# Editing a minibinder against a Bacteroidota CoA-binding protein

The target, a CoA-binding protein from Bacteroidota: MKTLVIGATTNKERYAYRAINSLIDKSHQVVAIGVKPGMALDVEIETEKIPFKSVDTVTLYVNPTIQKEYYDYVVSLKPRRVIFNPGTENPEFVQLLEQNGIDSEIACTLVLLATNQY

The starting 64-residue minibinder: KSAQELLDVFKEFLPMVEEETGGNKKLVWSYFKMVRDPAEKNPDDENLVEAFREFKELVKKKYQ

The site on the target combines a largely hydrophobic stretch from I106 to T115, a loop carrying P86, G87 and E89, a helix bearing Y15 and R18, and the polar Q117. The binder meets it mainly with its first two helices. Every structure and outcome here is computed, and none is measured. All edits are to the binder, and each trial builds on, and is compared with, the best design so far.

## Trial 1: E12->Q + P38->A

E12 forms a salt bridge with target R18 and a backbone hydrogen bond to Y15, while P38 rests on target T115 and Q117. Are these edits expected to increase affinity?

Prediction: Yes, an increase is expected, and both are kept.

Q12 only grazes R18, and A38 gains a backbone hydrogen bond to Q117. Removing a proline may relax the second helix enough to outweigh the lost salt bridge.

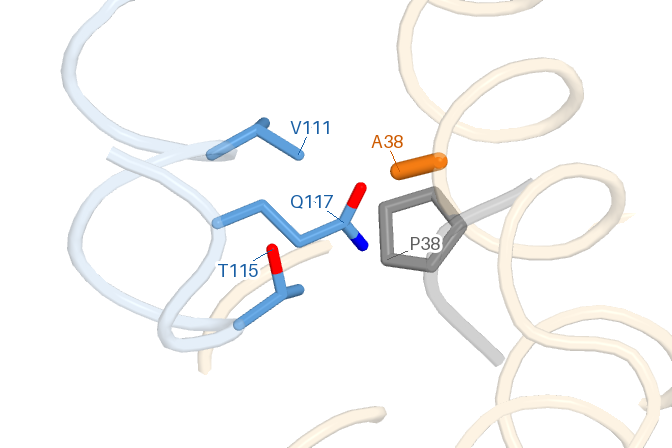
P38->A beside target V111, T115 and Q117, with the old side chain gray, the new one orange and target residues blue. Throughout, dashed lines are the polar contacts of just the one model drawn; the text follows the consensus of the predictions, so the two can differ.

## Trial 2: E20->M + L27->M

E20 has no steady partner, and L27 brushes target P86 and G87. Is this variant a gain or a loss for binding?

Prediction: Seemingly a loss.

M20 reaches target Y15, while M27 skims G87 and E89. Binder N42 loses its hydrogen bond to target Q117, which the added packing may not repay.

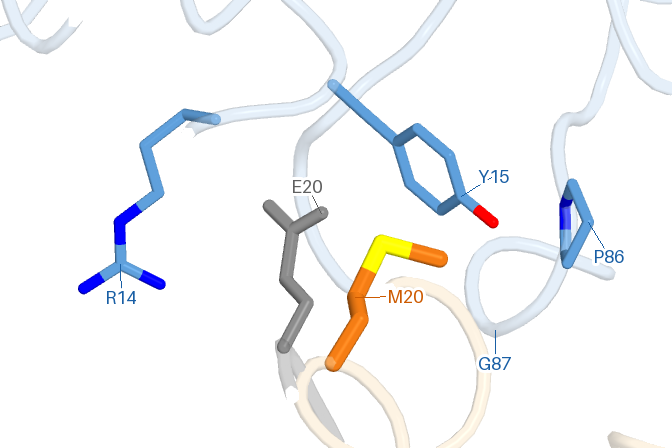
E20->M with target R14, Y15, P86 and G87.

## Trial 3: K1->I + E20->I

K1 lies against target A114, and E20 lacks a steady contact. Do two isoleucines do anything to binding?

Prediction: Yes, they weaken computed binding greatly.

I1 hardly reaches A114, while I20 settles on target P86 and G87. The binder shifts, gaining contacts along its first helix but breaking those of F13, S30 and Y31 with target L110, E89 and C108, respectively. Whether that trade causes the loss is unclear.

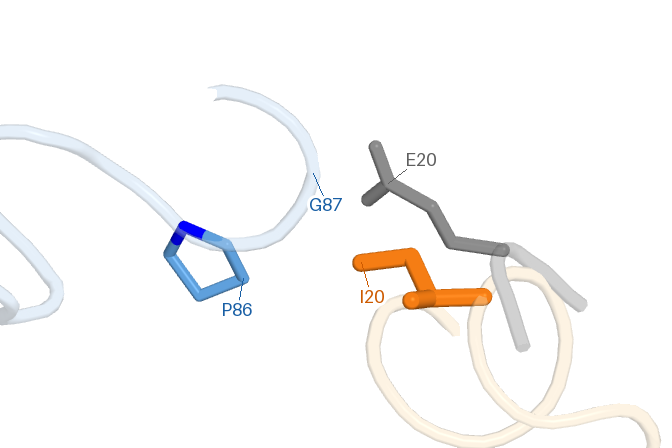
E20->I near target P86 and G87, with the old binder laid onto the new pose.

## Trial 4: Y31->W + A38->G

Y31 sits against target P86, C108 and V111, and A38's backbone bonds to target Q117. Do these edits disrupt association?

Prediction: Yes, modelled association is severely disrupted.

No reliable bound arrangement emerges. Tryptophan may be too bulky here, or glycine may loosen the second helix.

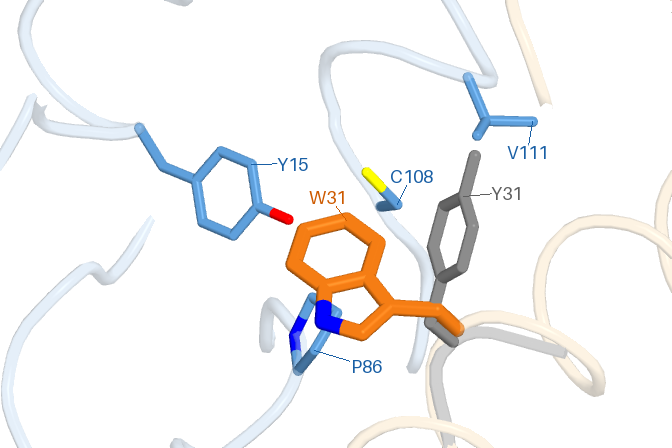
Y31->W laid onto the earlier pose, with target Y15, P86, C108 and V111.

## Trial 5: E20->A + M34->I

E20 has no regular partner, whereas M34 spans target P86, I106, A107 and C108. Does the binder become less sticky?

Prediction: Yes, it is expected to be less sticky.

A20 meets P86, but the shorter, branched I34 keeps only A107. The binder shifts much as in trial 3, so the cost may lie in the overall fit.

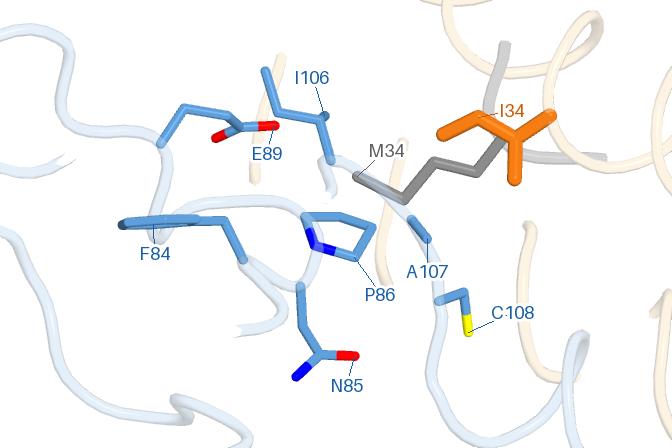
M34->I with target P86, I106, A107, C108 and their neighbours.

## Trial 6: Q12->I + P15->E + K41->R

Q12 grazes target R18, binder P15 has no steady contact, and K41 brushes target E105 and Q117. Which way does affinity move?

Prediction: Upward; affinity likely rises a great deal. All three edits are kept.

I12 packs against target Y15 and R18, E15 just reaches Y15, and R41 lies along Q117 and hydrogen-bonds to it. The binder shifts, bringing L6 and V9 onto target A114. Similar shifts accompanied earlier losses, so the gain more plausibly reflects the new side-chain contacts or a first helix freed of proline.

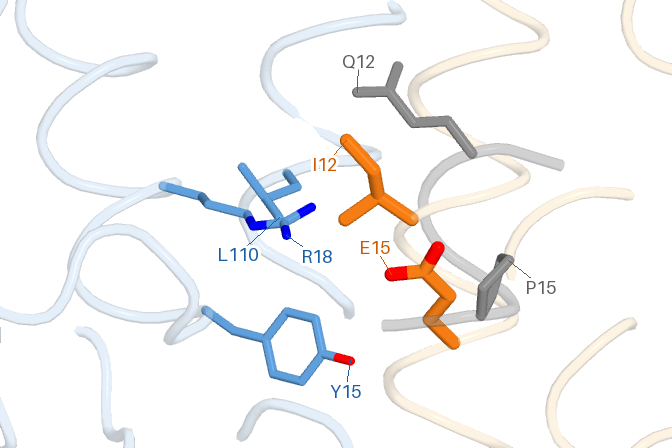
Q12->I and P15->E with target Y15, R18 and L110.

## Trial 7: F10->V + M16->W + E20->M

F10 covers target V111 and T115, M16 nestles among target Y15, Y61 and P86, and E20 now meets target G87. Should affinity increase?

Prediction: No; a large decrease is expected.

The variant finds no convincing pose. Valine could leave a gap where the ring was, while tryptophan could overfill the space around methionine.

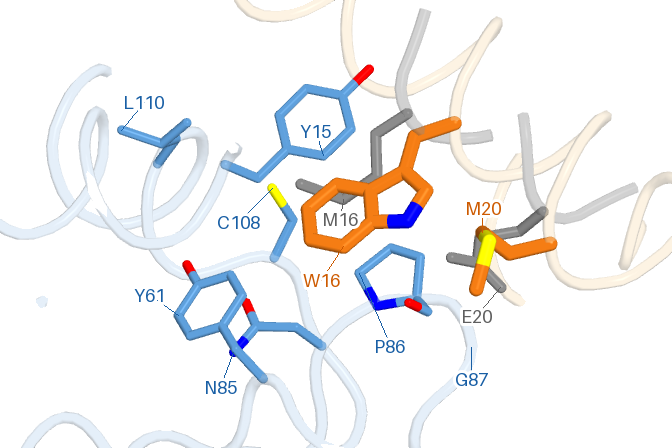
M16->W and E20->M with target Y15, Y61, P86, G87 and nearby residues.

## Trial 8: L6->N + R41->G

L6 leans on target A114, and R41 holds target Q117. Does this pair come out as a gain or a loss?

Prediction: Seemingly a heavy loss.

The complex cannot be placed with confidence. Asparagine is a poor match for alanine's methyl group and glycine has no side chain to offer Q117, so two anchors may go at once.

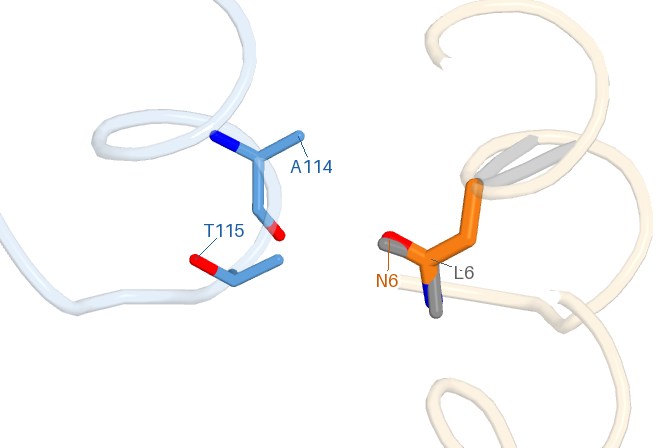
L6->N laid onto the earlier pose, beside target A114 and T115.

## Trial 9: F10->Y + M16->F

F10 contacts target V111 and T115. M16 touches target Y15, Y61 and P86, with a backbone bond to Y15. Does binding change at all?

Prediction: Yes, modelled binding weakens sharply.

F16 keeps those contacts and adds target N85, but Y10 largely loses touch with its partners. Its hydroxyl may suit that patch poorly, or the rigid F16 ring may strain the fit.

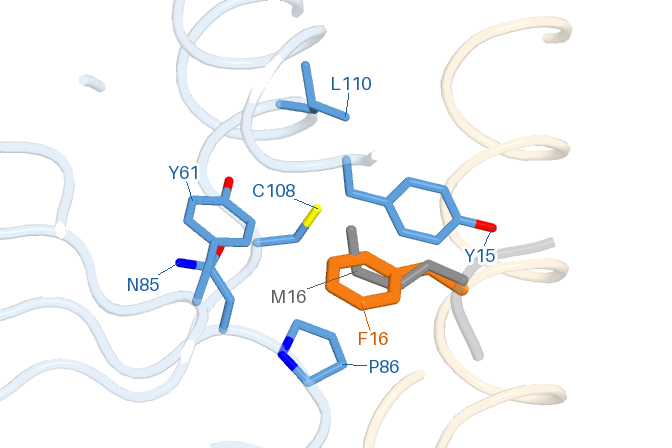
M16->F among target Y15, Y61, N85, P86, C108 and L110.

## Trial 10: K1->Q + M34->I

K1 rests on target A114, and M34 now touches target I106 and A107. Do these edits disrupt association?

Prediction: No, association is expected to improve, and both are kept.

Q1 stays on A114 and I34 touches only A107. Binder L6 gains target T115 and V9 gains V111, suggesting a better-seated first helix. M34->I was part of a loss in trial 5, so its effect may depend on the surrounding design.

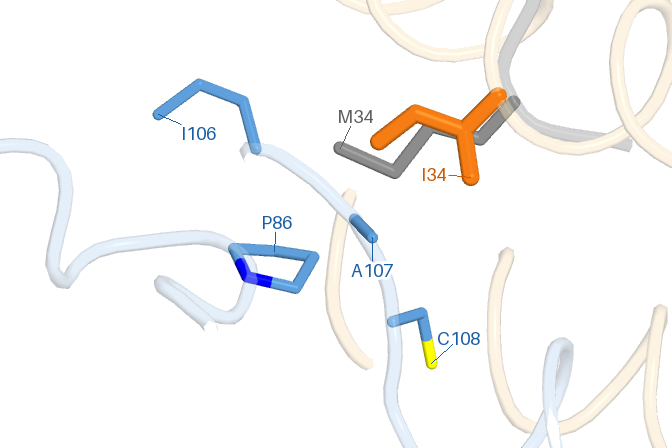
M34->I with target P86, I106, A107 and C108.

## Trial 11: Y31->D + I34->L

Y31 now lies on target P86 and E89 and hydrogen-bonds to E89, while I34 meets target A107. Is the variant less sticky?

Prediction: Yes, far less sticky, as modelled.

L34 retains A107, but D31 puts a negative charge next to E89. Repulsion and the missing ring are the likely costs.

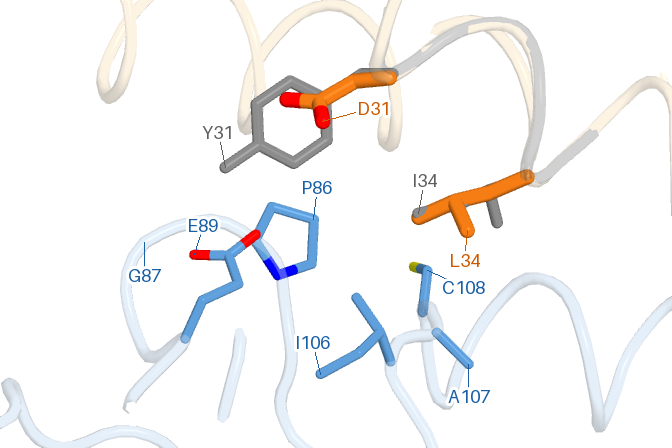
Y31->D and I34->L with target P86, E89, A107 and their neighbours.

## Trial 12: M16->Y + Y31->A

M16 sits against target Y15 and P86, and Y31 engages target P86 and E89. In which direction does affinity shift?

Prediction: Downward; affinity likely drops steeply.

Y16 adds target Y61 and N85, plus a hydrogen bond to P86's backbone. However, A31 has no lasting contact, and binder E19 loses its hold on target Y15. The new contacts apparently cannot make up for these.

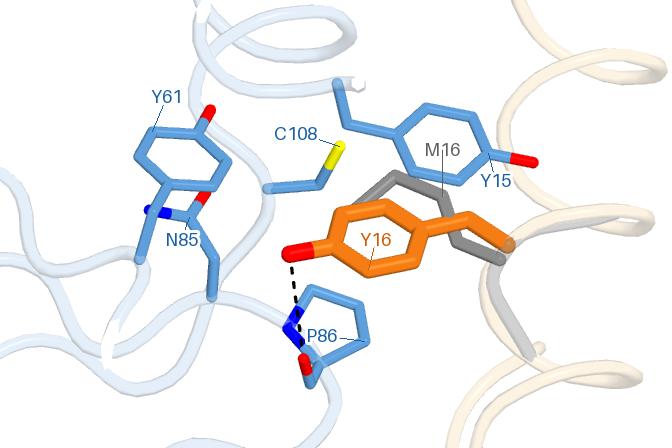
M16->Y with target Y15, Y61, N85, P86 and C108.

## Trial 13: E20->A + N42->A

E20 presses on target P86 and G87, and N42 skims target T115 and Q117. Are two alanines expected to raise affinity?

Prediction: Yes, a rise is expected, and both are kept.

Both alanines touch the target only lightly, so contacts do not explain the gain. Alanine's liking for helices, or removing a charge near target E89, might help at position 20.

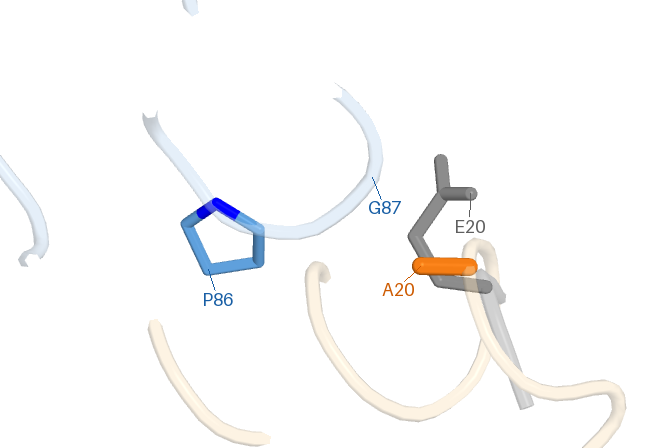
E20->A beside target P86 and G87.

## Trial 14: V9->L + Y31->F

V9 fits against target L110, V111 and A114, and Y31's hydroxyl can bond to target E89. Would you call this a gain or a loss?

Prediction: Seemingly a large loss.

F31, lacking the hydroxyl, moves to target C108 and V111, and L9 only brushes A114. The binder shifts, and F10 leaves V111. Either the lost hydrogen bond or leucine's extra bulk could unseat it.

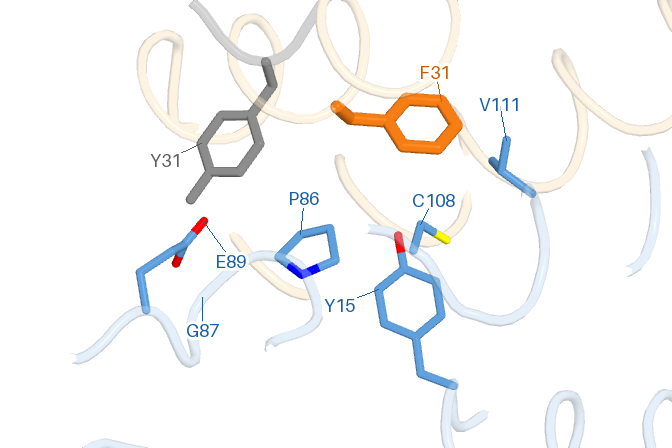
Y31->F with target Y15, P86, G87, E89, C108 and V111.

## Trial 15: I12->V + F13->A

I12 lies on target Y15, and F13 bridges target P86, C108 and V111. Does trimming them affect binding?

Prediction: Yes, it weakens predicted binding greatly.

V12 grazes target R18, and A13 scarcely reaches C108. Hydrogen bonds from binder E19 to target Y15 and binder Y31 to target E89 also vanish. The smaller side chains probably hollow out the interface's centre.

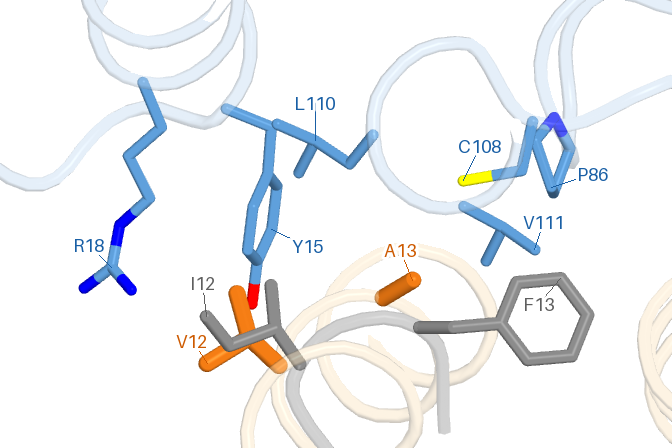
F13->A and I12->V with target Y15, R18, P86, C108, L110 and V111.

## Trial 16: F10->K + Y31->S + R41->P

F10 covers target V111 and T115, while Y31 and R41 hydrogen-bond to target E89 and Q117, respectively. Is association disrupted?

Prediction: Yes, severe disruption is expected.

No dependable pose results. Lysine brings charge to a largely nonpolar patch, serine is probably too short for E89, and proline may distort the helix.

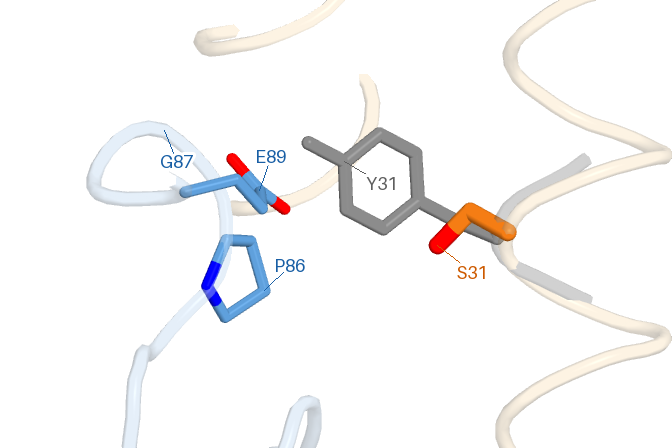
Y31->S laid onto the earlier pose, near target P86, G87 and E89.

## Trial 17: R41->Q + A42->G

R41 packs along target Q117 and hydrogen-bonds to it, and A42 just touches that residue. Does the binder lose stickiness?

Prediction: Yes, it is modelled as less sticky.

Q41 makes only a backbone hydrogen bond to Q117, and G42 skims target T115 and Q117. Binder A38 loses its bond to Q117, and L6 and L48 leave T115. A shorter side chain or a floppier loop may loosen this edge.

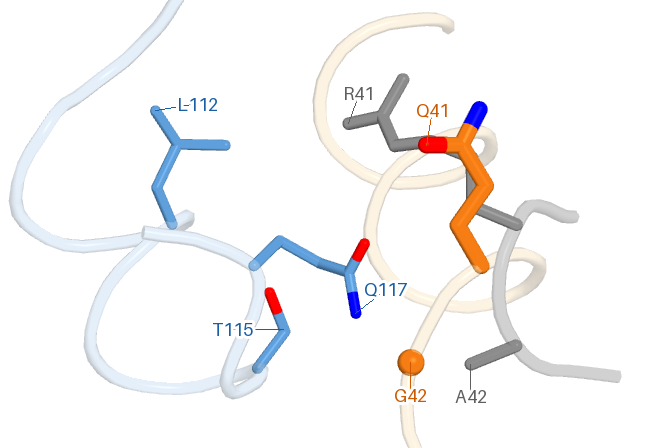
R41->Q and A42->G with target L112, T115 and Q117.

## Trial 18: A38->V + R41->K

A38 bonds to target Q117 through the backbone, and R41 both packs against and bonds to it. Which way does affinity go?

Prediction: Neither direction; affinity is likely about the same, and the edits are not kept.

V38 retains the backbone bond and adds packing on target V111, T115 and Q117. K41 still lies on Q117 but loses the hydrogen bond, so the changes may cancel.

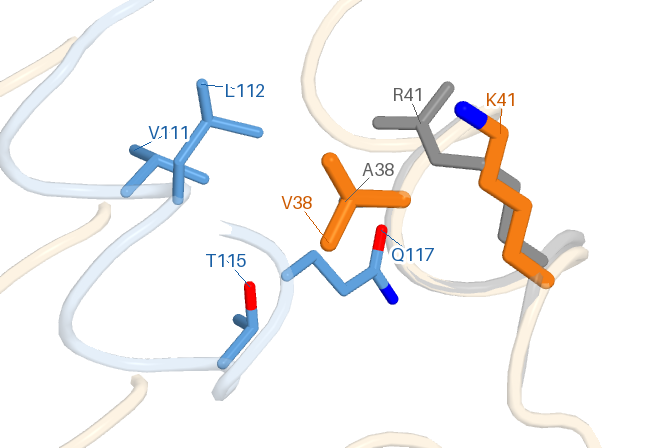
A38->V and R41->K with target V111, L112, T115 and Q117.

## What this target wants

The best design overall comes from trial 13 and is predicted to bind far better than the start: QSAQELLDVFKIFLEMVEEATGGNKKLVWSYFKIVRDAAERAPDDENLVEAFREFKELVKKKYQ

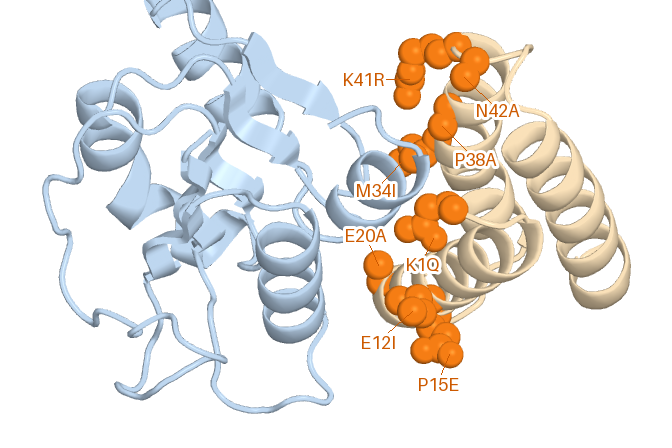
The final complex, with the target pale blue, the binder pale orange and side chains that differ from the start as orange spheres.

Because edits always came in groups, each position's role is an inference. The predictions favor a closely fitted hydrophobic face on the first helix: binder L6, V9 and F10 over the target's L110 to T115 stretch, F13 across target P86, C108 and V111, and I12 and M16 against target Y15.

They also favor hydrogen bonds around that face, from binder E19 to target Y15, Y31 to target E89, and R41 and A38's backbone to target Q117. Tyrosine seems to suit position 31 by offering both a ring and a hydroxyl. Alanine serves at binder positions 20, 38 and 42, and isoleucine at 34 in this setting.

The predictions argue against aromatic rings at binder position 16, replacing F10 or Y31, shrinking F13, placing an acid next to target E89, and putting proline or glycine into the contacting helices. Extra contacts alone are no guarantee of a better predicted fit.